# Mutating a nanobody against a BrnT family toxin

The target was a bacterial BrnT family toxin.

Target sequence: MEIEWDNAKRTTTLEQRGLDFADVALIDWDVALTIEDSRNSYGETRFVTLAPIHNRLCVIAWCYRGDNLRVISLRKANKREQLLYGKS

Starting nanobody sequence: EVQLVESGGGLVQPGRSLTLSCAASGFTFSSAINGWYRQAPGKQRELVAAIAGSQTRYADSVKGRFTISRDNAKNSIYLQMNSLRPEDTALYYCAALDLREEELYWGQGTQVTVSS

The predicted pose of the binder on its target:
Amino acid sequence: MEIEWDNAKRTTTLEQRGLDFADVALIDWDVALTIEDSRNSYGETRFVTLAPIHNRLCVIAWCYRGDNLRVISLRKANKREQLLYGKS
Amino acid sequence: EVQLVESGGGLVQPGRSLTLSCAASGFTFSSAINGWYRQAPGKQRELVAAIAGSQTRYADSVKGRFTISRDNAKNSIYLQMNSLRPEDTALYYCAALDLREEELYWGQGTQVTVSS
Repeated sequence: MEIEWDNAKRTTTLEQRGLDFADVALIDWDVALTIEDSRNSYGETRFVTLAPIHNRLCVIAWCYRGDNLRVISLRKANKREQLLYGKS
Repeated sequence: EVQLVESGGGLVQPGRSLTLSCAASGFTFSSAINGWYRQAPGKQRELVAAIAGSQTRYADSVKGRFTISRDNAKNSIYLQMNSLRPEDTALYYCAALDLREEELYWGQGTQVTVSS
């Protein structure tokens, strides 16, 4: 499974948040917690994943594009999300 | 209004089993990350187990003894606690996290006491 993204959005996220969509490839999915975001406003099924990247807990919004994972957004987890995930 | 209501706590002897239940109203568990947490007197609240879809996480201290599960039809999560030890004594909390809204909800807790 390959990872894709919108290049303009990758650039914006890296500049504004210091997070690179390409680093989603580093996720160990065995320790990830994923929910389906079934809100109809998107027109496609989206997923939200809580997982560490570079020892920092992140929240990744993504969807399937064929066999690929398309990254939609990437942010740091807040304190409440860190508490729920726990220490690994 | 979101409510999480825990039940199933009590006093049990070491080595015995308990099942905790958590029912939600005003909130749908199937679209959230759910979990069980515990807090012993004088200690910080700690993760016991979490579930999202088919993915689970467990604290090292409970692996092999505790099992988290979710029943979407009943909008409930459960914690099966086997081979209970005195160090499992704590107030156990149900929690639900909505990642999109960034809202974390807690129940009031149910006491589990393991003592001979």

Every structure and outcome here was predicted by computer, and none was measured in a laboratory.

## 1. I33D+L97R

In the I33D+L97R variant, predicted recognition of the target was far poorer than in the starting design. Binder Ile33 had rested against target Leu33, Leu50 and Leu84, and binder Leu97 against target Glu81 and Leu84. The variant could not be placed reliably, probably because it brought two charges to a largely hydrophobic patch.

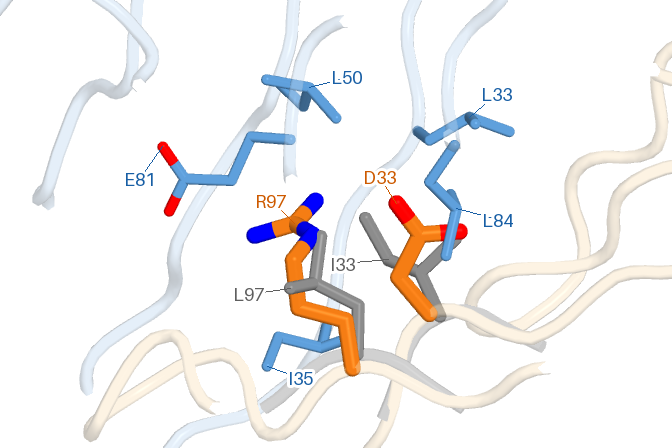
I33D+L97R laid onto the earlier pose near target Leu33, Leu50 and Leu84, with old side chains gray, new ones orange and target residues blue. Throughout, dashed lines are the polar contacts of just the one model drawn; the text counts only contacts that most of the models share.

## 2. S31Y+E102D

With S31Y+E102D, modelled binding came out about equal to that of the starting design, which was retained. Binder Tyr31, like the serine before it, only grazed the target. Shortening binder Glu102 to aspartate moved its salt bridge from target Arg75 to Arg80, plausibly an even trade.

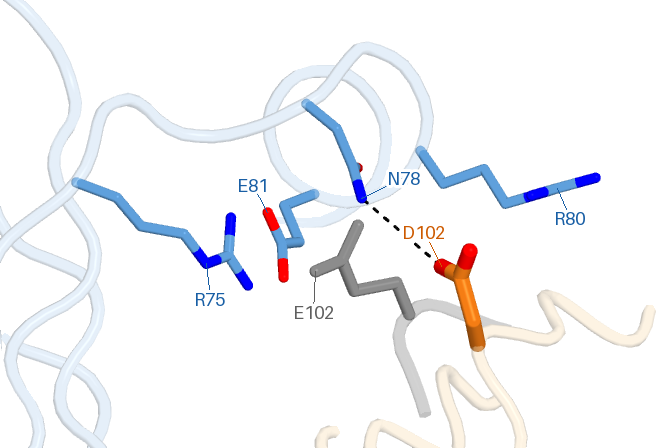
E102D beside target Arg75, Asn78, Arg80 and Glu81.

## 3. Q55N+E102D

The Q55N+E102D variant was predicted to bind about as strongly as the starting design and was not kept. Binder Gln55 had hydrogen-bonded to the backbone of target Ala32 and Thr34 and to the Thr34 side chain. Asparagine kept only the Thr34 backbone bond but added packing against Ala32, which may have compensated. Binder Asp102 again paired with target Arg80.

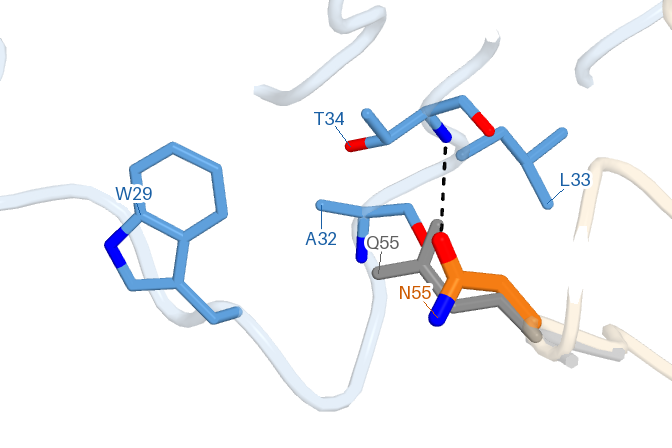
Q55N beside target Ala32, Leu33 and Thr34.

## 4. A52V+A96R

In the A52V+A96R variant, computed recognition was poorer than in the starting design. Binder Val52 touched target Leu33 and Ile35 instead of Leu33 and Thr34, while binder Arg96 found no lasting partner. Binder Gln55 and Arg57 each lost a hydrogen bond, suggesting that added bulk had disturbed the fit of their loop, CDR2.

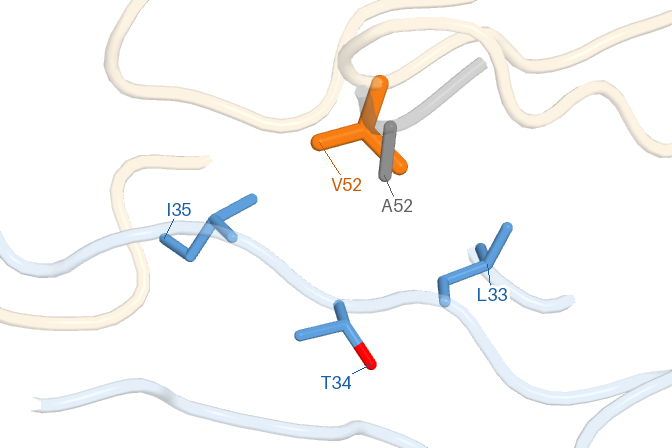
A52V near target Leu33, Thr34 and Ile35.

## 5. R57V+R100K

With R57V+R100K, predicted binding was about level with the starting design, which stayed in place. Binder Val57 gave up the arginine's hydrogen bonds to target Tyr85 but lay against target Val31 and Leu33. Binder Lys100 lacked the earlier salt bridge to target Asp37. Hydrophobic contact may have offset these polar losses.

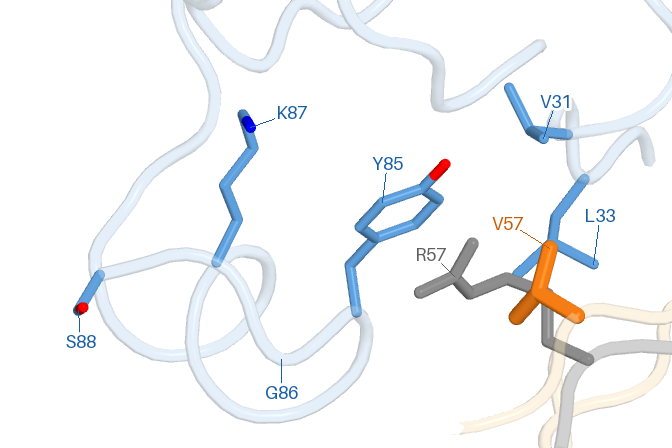
R57V near target Val31, Leu33 and Tyr85.

## 6. L99V+R100Y

The L99V+R100Y variant was expected to bind about as strongly as the starting design and was set aside. Binder Val99 still met target Ile35 and Val48 but no longer reached Leu50 or Glu81. Binder Tyr100 replaced a salt bridge with hydrogen bonds to the backbone of target Glu36 and Asp37, so gains and losses perhaps cancelled.

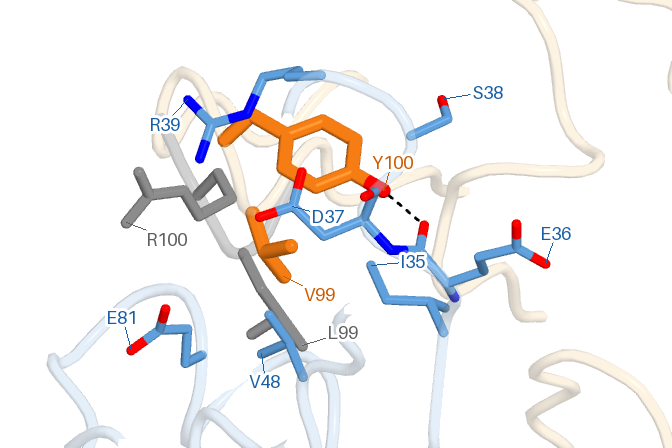
L99V+R100Y among target Ile35, Glu36, Asp37, Arg39 and Val48.

## 7. A52L+L104P

In the A52L+L104P variant, modelled recognition was far poorer than in the starting design, and no dependable complex emerged. Binder Ala52 had sat against target Leu33 and Thr34, and binder Leu104 against target Arg80 and Leu84. Leucine may have crowded the first site, or proline may have distorted the binder's CDR3 loop at the second.

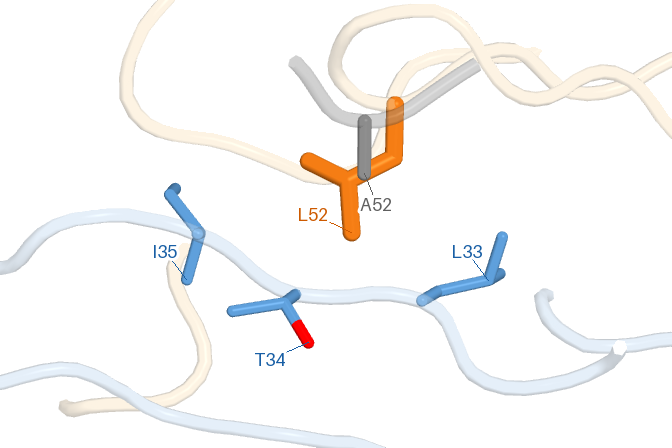
A52L near target Leu33, Thr34 and Ile35.

## 8. S31Y+I33V+L99V

With S31Y+I33V+L99V, computed binding roughly matched the starting design, which remained the best design so far. Both new valines reached fewer target residues than their predecessors. In possible compensation, binder Tyr31 engaged target Ser38 and Arg39, binder Asp98 formed a salt bridge with that arginine, and binder Gln55 bonded to the backbone of target Trp29.

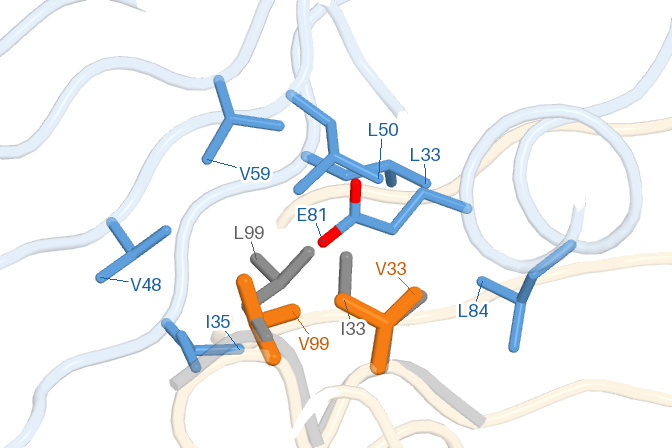
I33V+L99V among target Leu33, Ile35, Val48, Leu50 and Leu84.

## 9. S31Y+I33V+R100P

The S31Y+I33V+R100P variant was predicted to bind more strongly than the starting design and became the best design so far. Binder Arg100 had paired with target Asp37 but lain near the positive target Arg39. Proline removed that repulsion and nestled against target Ile35 and Asp37. Variant 8 shared the other two mutations, so the advantage probably came from having Pro100, keeping Leu99, or both.

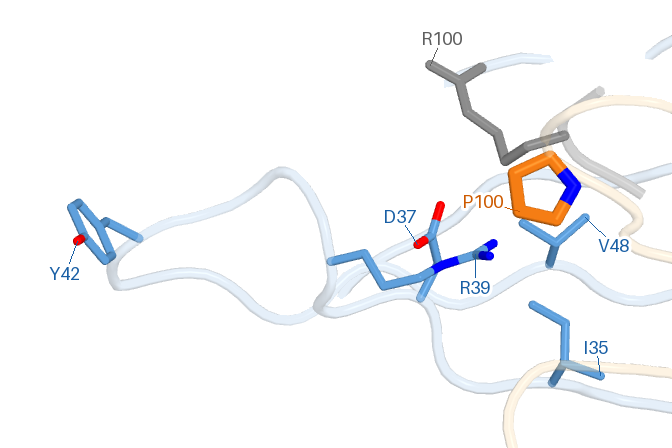
R100P beside target Ile35, Asp37 and Arg39.

## 10. A52V+Q55Y

In the A52V+Q55Y variant, predicted recognition fell far below that of the best design so far, with no reliable binding position. Binder Gln55 had bonded to the backbone of target Trp29, Ala32 and Thr34, while binder Ala52 touched target Leu33. Larger side chains probably could not fit so close to the target's main chain.

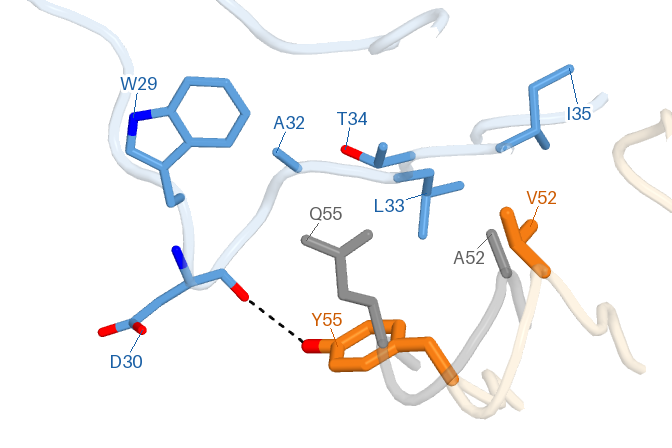
A52V+Q55Y near target Trp29, Ala32, Leu33 and Thr34.

## 11. Y31F+V33Y+L104I

With Y31F+V33Y+L104I, modelled binding came out weaker than for the best design so far. Binder Phe31 lost the tyrosine's contact with target Arg39, and binder Pro100 left target Ile35. Yet binder Tyr33 made new hydrogen bonds to the target's backbone, and binder Ile104 reached target Leu84. The contacts alone did not explain the decline.

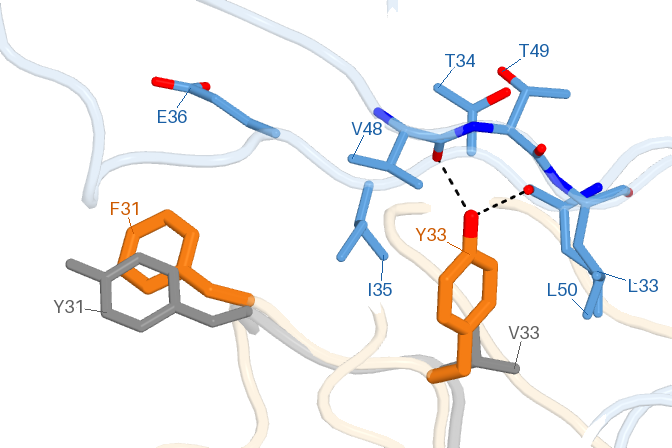
Y31F+V33Y among target Leu33, Ile35, Glu36, Val48 and Leu50.

## 12. R57I+P100R+E102Y

The R57I+P100R+E102Y variant was expected to bind far less strongly than the best design so far. Binder Ile57 lost the hydrogen bonds to target Tyr85, binder Tyr102 lost the salt bridge to target Arg75, and binder Arg100 touched only target Arg39. Making CDR3 more positive beside these arginines was a plausible cause, though no mutation was isolated.

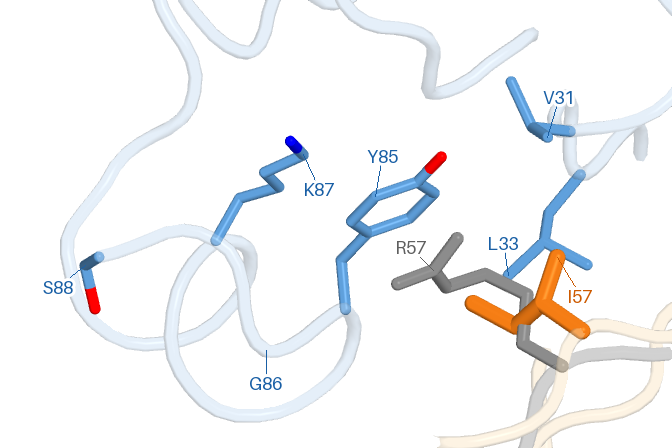
R57I near target Val31, Leu33 and Tyr85.

## 13. Q55W+R57T

In the Q55W+R57T variant, computed recognition was far poorer than in the best design so far, and the binder's placement was uncertain. Binder Gln55 and Arg57 had both hydrogen-bonded to the target's backbone. Because variant 5 had tolerated a small residue at binder position 57, the bulky tryptophan was the likelier problem.

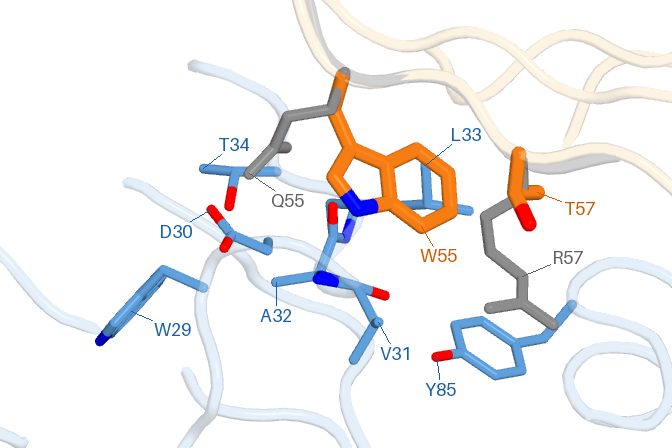
Q55W+R57T laid onto the earlier pose near target Trp29, Ala32, Thr34 and Tyr85.

## 14. Y31R+L104N

With Y31R+L104N, predicted binding came out stronger than for the best design so far, and both mutations were carried forward. Binder Arg31 hydrogen-bonded to target Ser38, and binder Pro100 gained a backbone hydrogen bond to target Arg39, although binder Asp98 lost its salt bridge. Binder Asn104 stayed against target Arg80, a charged neighbour that may suit a polar side chain. Either mutation could have been responsible.

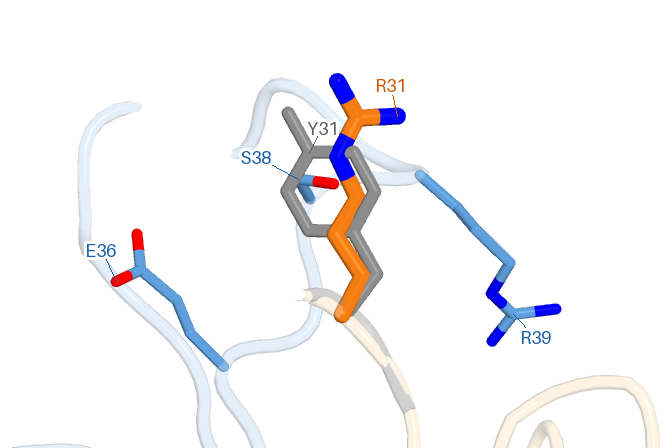
Y31R beside target Glu36, Ser38 and Arg39.

## 15. G53R+L97I

The G53R+L97I variant was predicted to bind less strongly than the best design so far. Binder Arg53 added a salt bridge to target Glu36, and binder Ile97 kept the leucine's partners. However, binder Leu99 parted from target Ile35 and binder Pro100 lost its backbone hydrogen bond, hinting that a shift in CDR3 outweighed the gain.

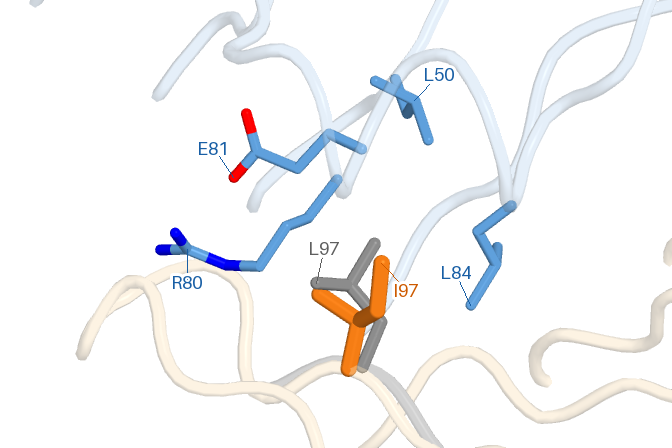
L97I among target Leu50, Arg80, Glu81 and Leu84.

## 16. R31Y+E102D+N104L

In the R31Y+E102D+N104L variant, modelled recognition was poorer than in the best design so far. Binder Asp102 switched from target Arg75 to Arg80, binder Pro100 let go of target Arg39, and binder Leu99 left target Leu50. Since E102D had appeared in two neutral variants, undoing the mutations of variant 14 seemed the likelier cause.

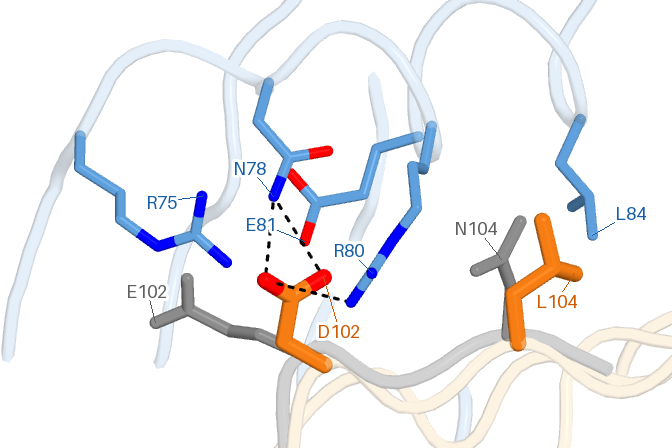
E102D+N104L near target Arg75, Asn78, Arg80 and Leu84.

## 17. R31Y+N34L+Q55D

With R31Y+N34L+Q55D, computed binding was about equal to that of the best design so far, which was retained. Binder Tyr31 preserved the hydrogen bond to target Ser38, and binder position 34 stayed out of steady contact. Binder Asp55 made fewer hydrogen bonds than glutamine, perhaps balanced by the renewed salt bridge between binder Asp98 and target Arg39.

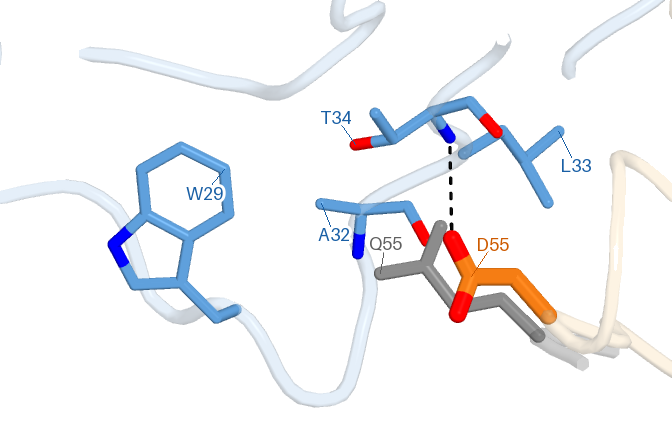
Q55D beside target Ala32, Leu33 and Thr34.

## 18. F29V+R31Y

The F29V+R31Y variant was expected to bind more strongly than the best design so far and took its place. Binder position 29 had no lasting target contact before or after, and binder Tyr31 only brushed the surface. Target Arg39 paired with binder Asp98 while leaving binder Pro100 and Glu101. These contacts gave no clear explanation, though Val29 might have reshaped the binder's CDR1 loop.

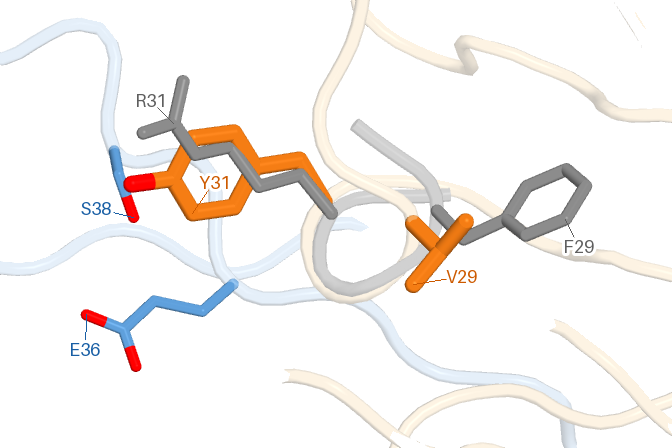
F29V+R31Y with target Glu36 and Ser38.

## 19. L99V+E101R+N104L

In the L99V+E101R+N104L variant, predicted recognition was poorer than in the best design so far. Binder Val99 fell short of target Val59 and Glu81, binder Arg101 put a positive charge beside target Arg39, and binder Leu104 lost the asparagine's hydrogen bond to target Arg80. Any of these could have contributed, although L99V had been tolerated in earlier combinations.

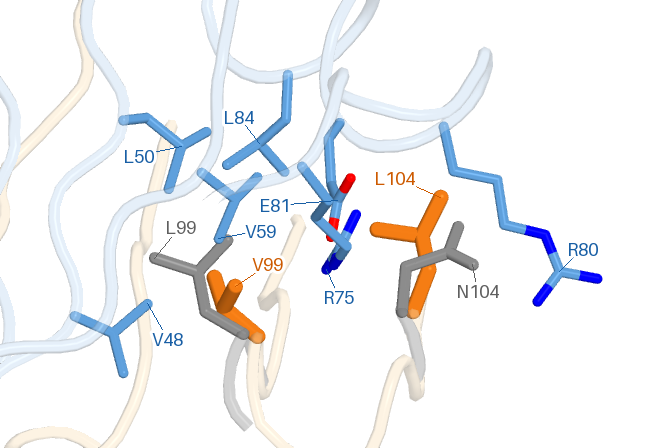
L99V+N104L among target Val48, Leu50, Val59, Arg80 and Leu84.

## The resulting design and what the predictions favor

The overall best was variant 18, which carried F29V+S31Y+I33V+R100P+L104N and was predicted to bind far more strongly than the starting design.

Final sequence: EVQLVESGGGLVQPGRSLTLSCAASGFTVSYAVNGWYRQAPGKQRELVAAIAGSQTRYADSVKGRFTISRDNAKNSIYLQMNSLRPEDTALYYCAALDLPEEENYWGQGTQVTVSS

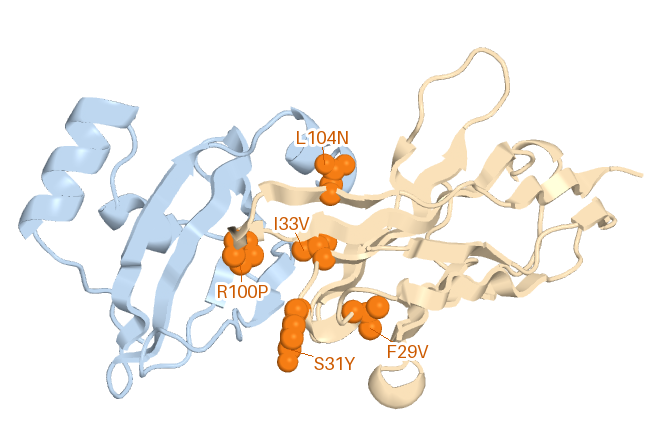
The whole final complex, with the target pale blue, the binder pale orange and side chains that differ from the start as orange spheres.

The predictions favor a hydrophobic centre, with binder Val33, Leu97 and Leu99 covering target Leu33, Val48, Leu50 and Leu84. The binder's framework residues Tyr37 and Trp106, never varied, add contact with the target helix at Leu84.

Around that centre, they favor a small binder residue at 52 and a compact hydrogen-bonding one, such as glutamine, at 55. Binder Arg57 bonds to target Tyr85, although valine was tolerated there. In CDR3, the preferred combination has Pro100 against target Ile35 and Asp37, with binder Asp98, Glu102 and Asn104 facing target Arg39, Arg75 and Arg80 respectively. Binder Val29 and Tyr31 belong to that combination without a clear contact role.

Because mutations always came in groups, the warnings are inferences. The predictions argue against charges in the hydrophobic centre, extra bulk at binder position 52, aromatic rings at 33 or 55, proline at 104, and added positive charge in CDR3 near the target's arginines.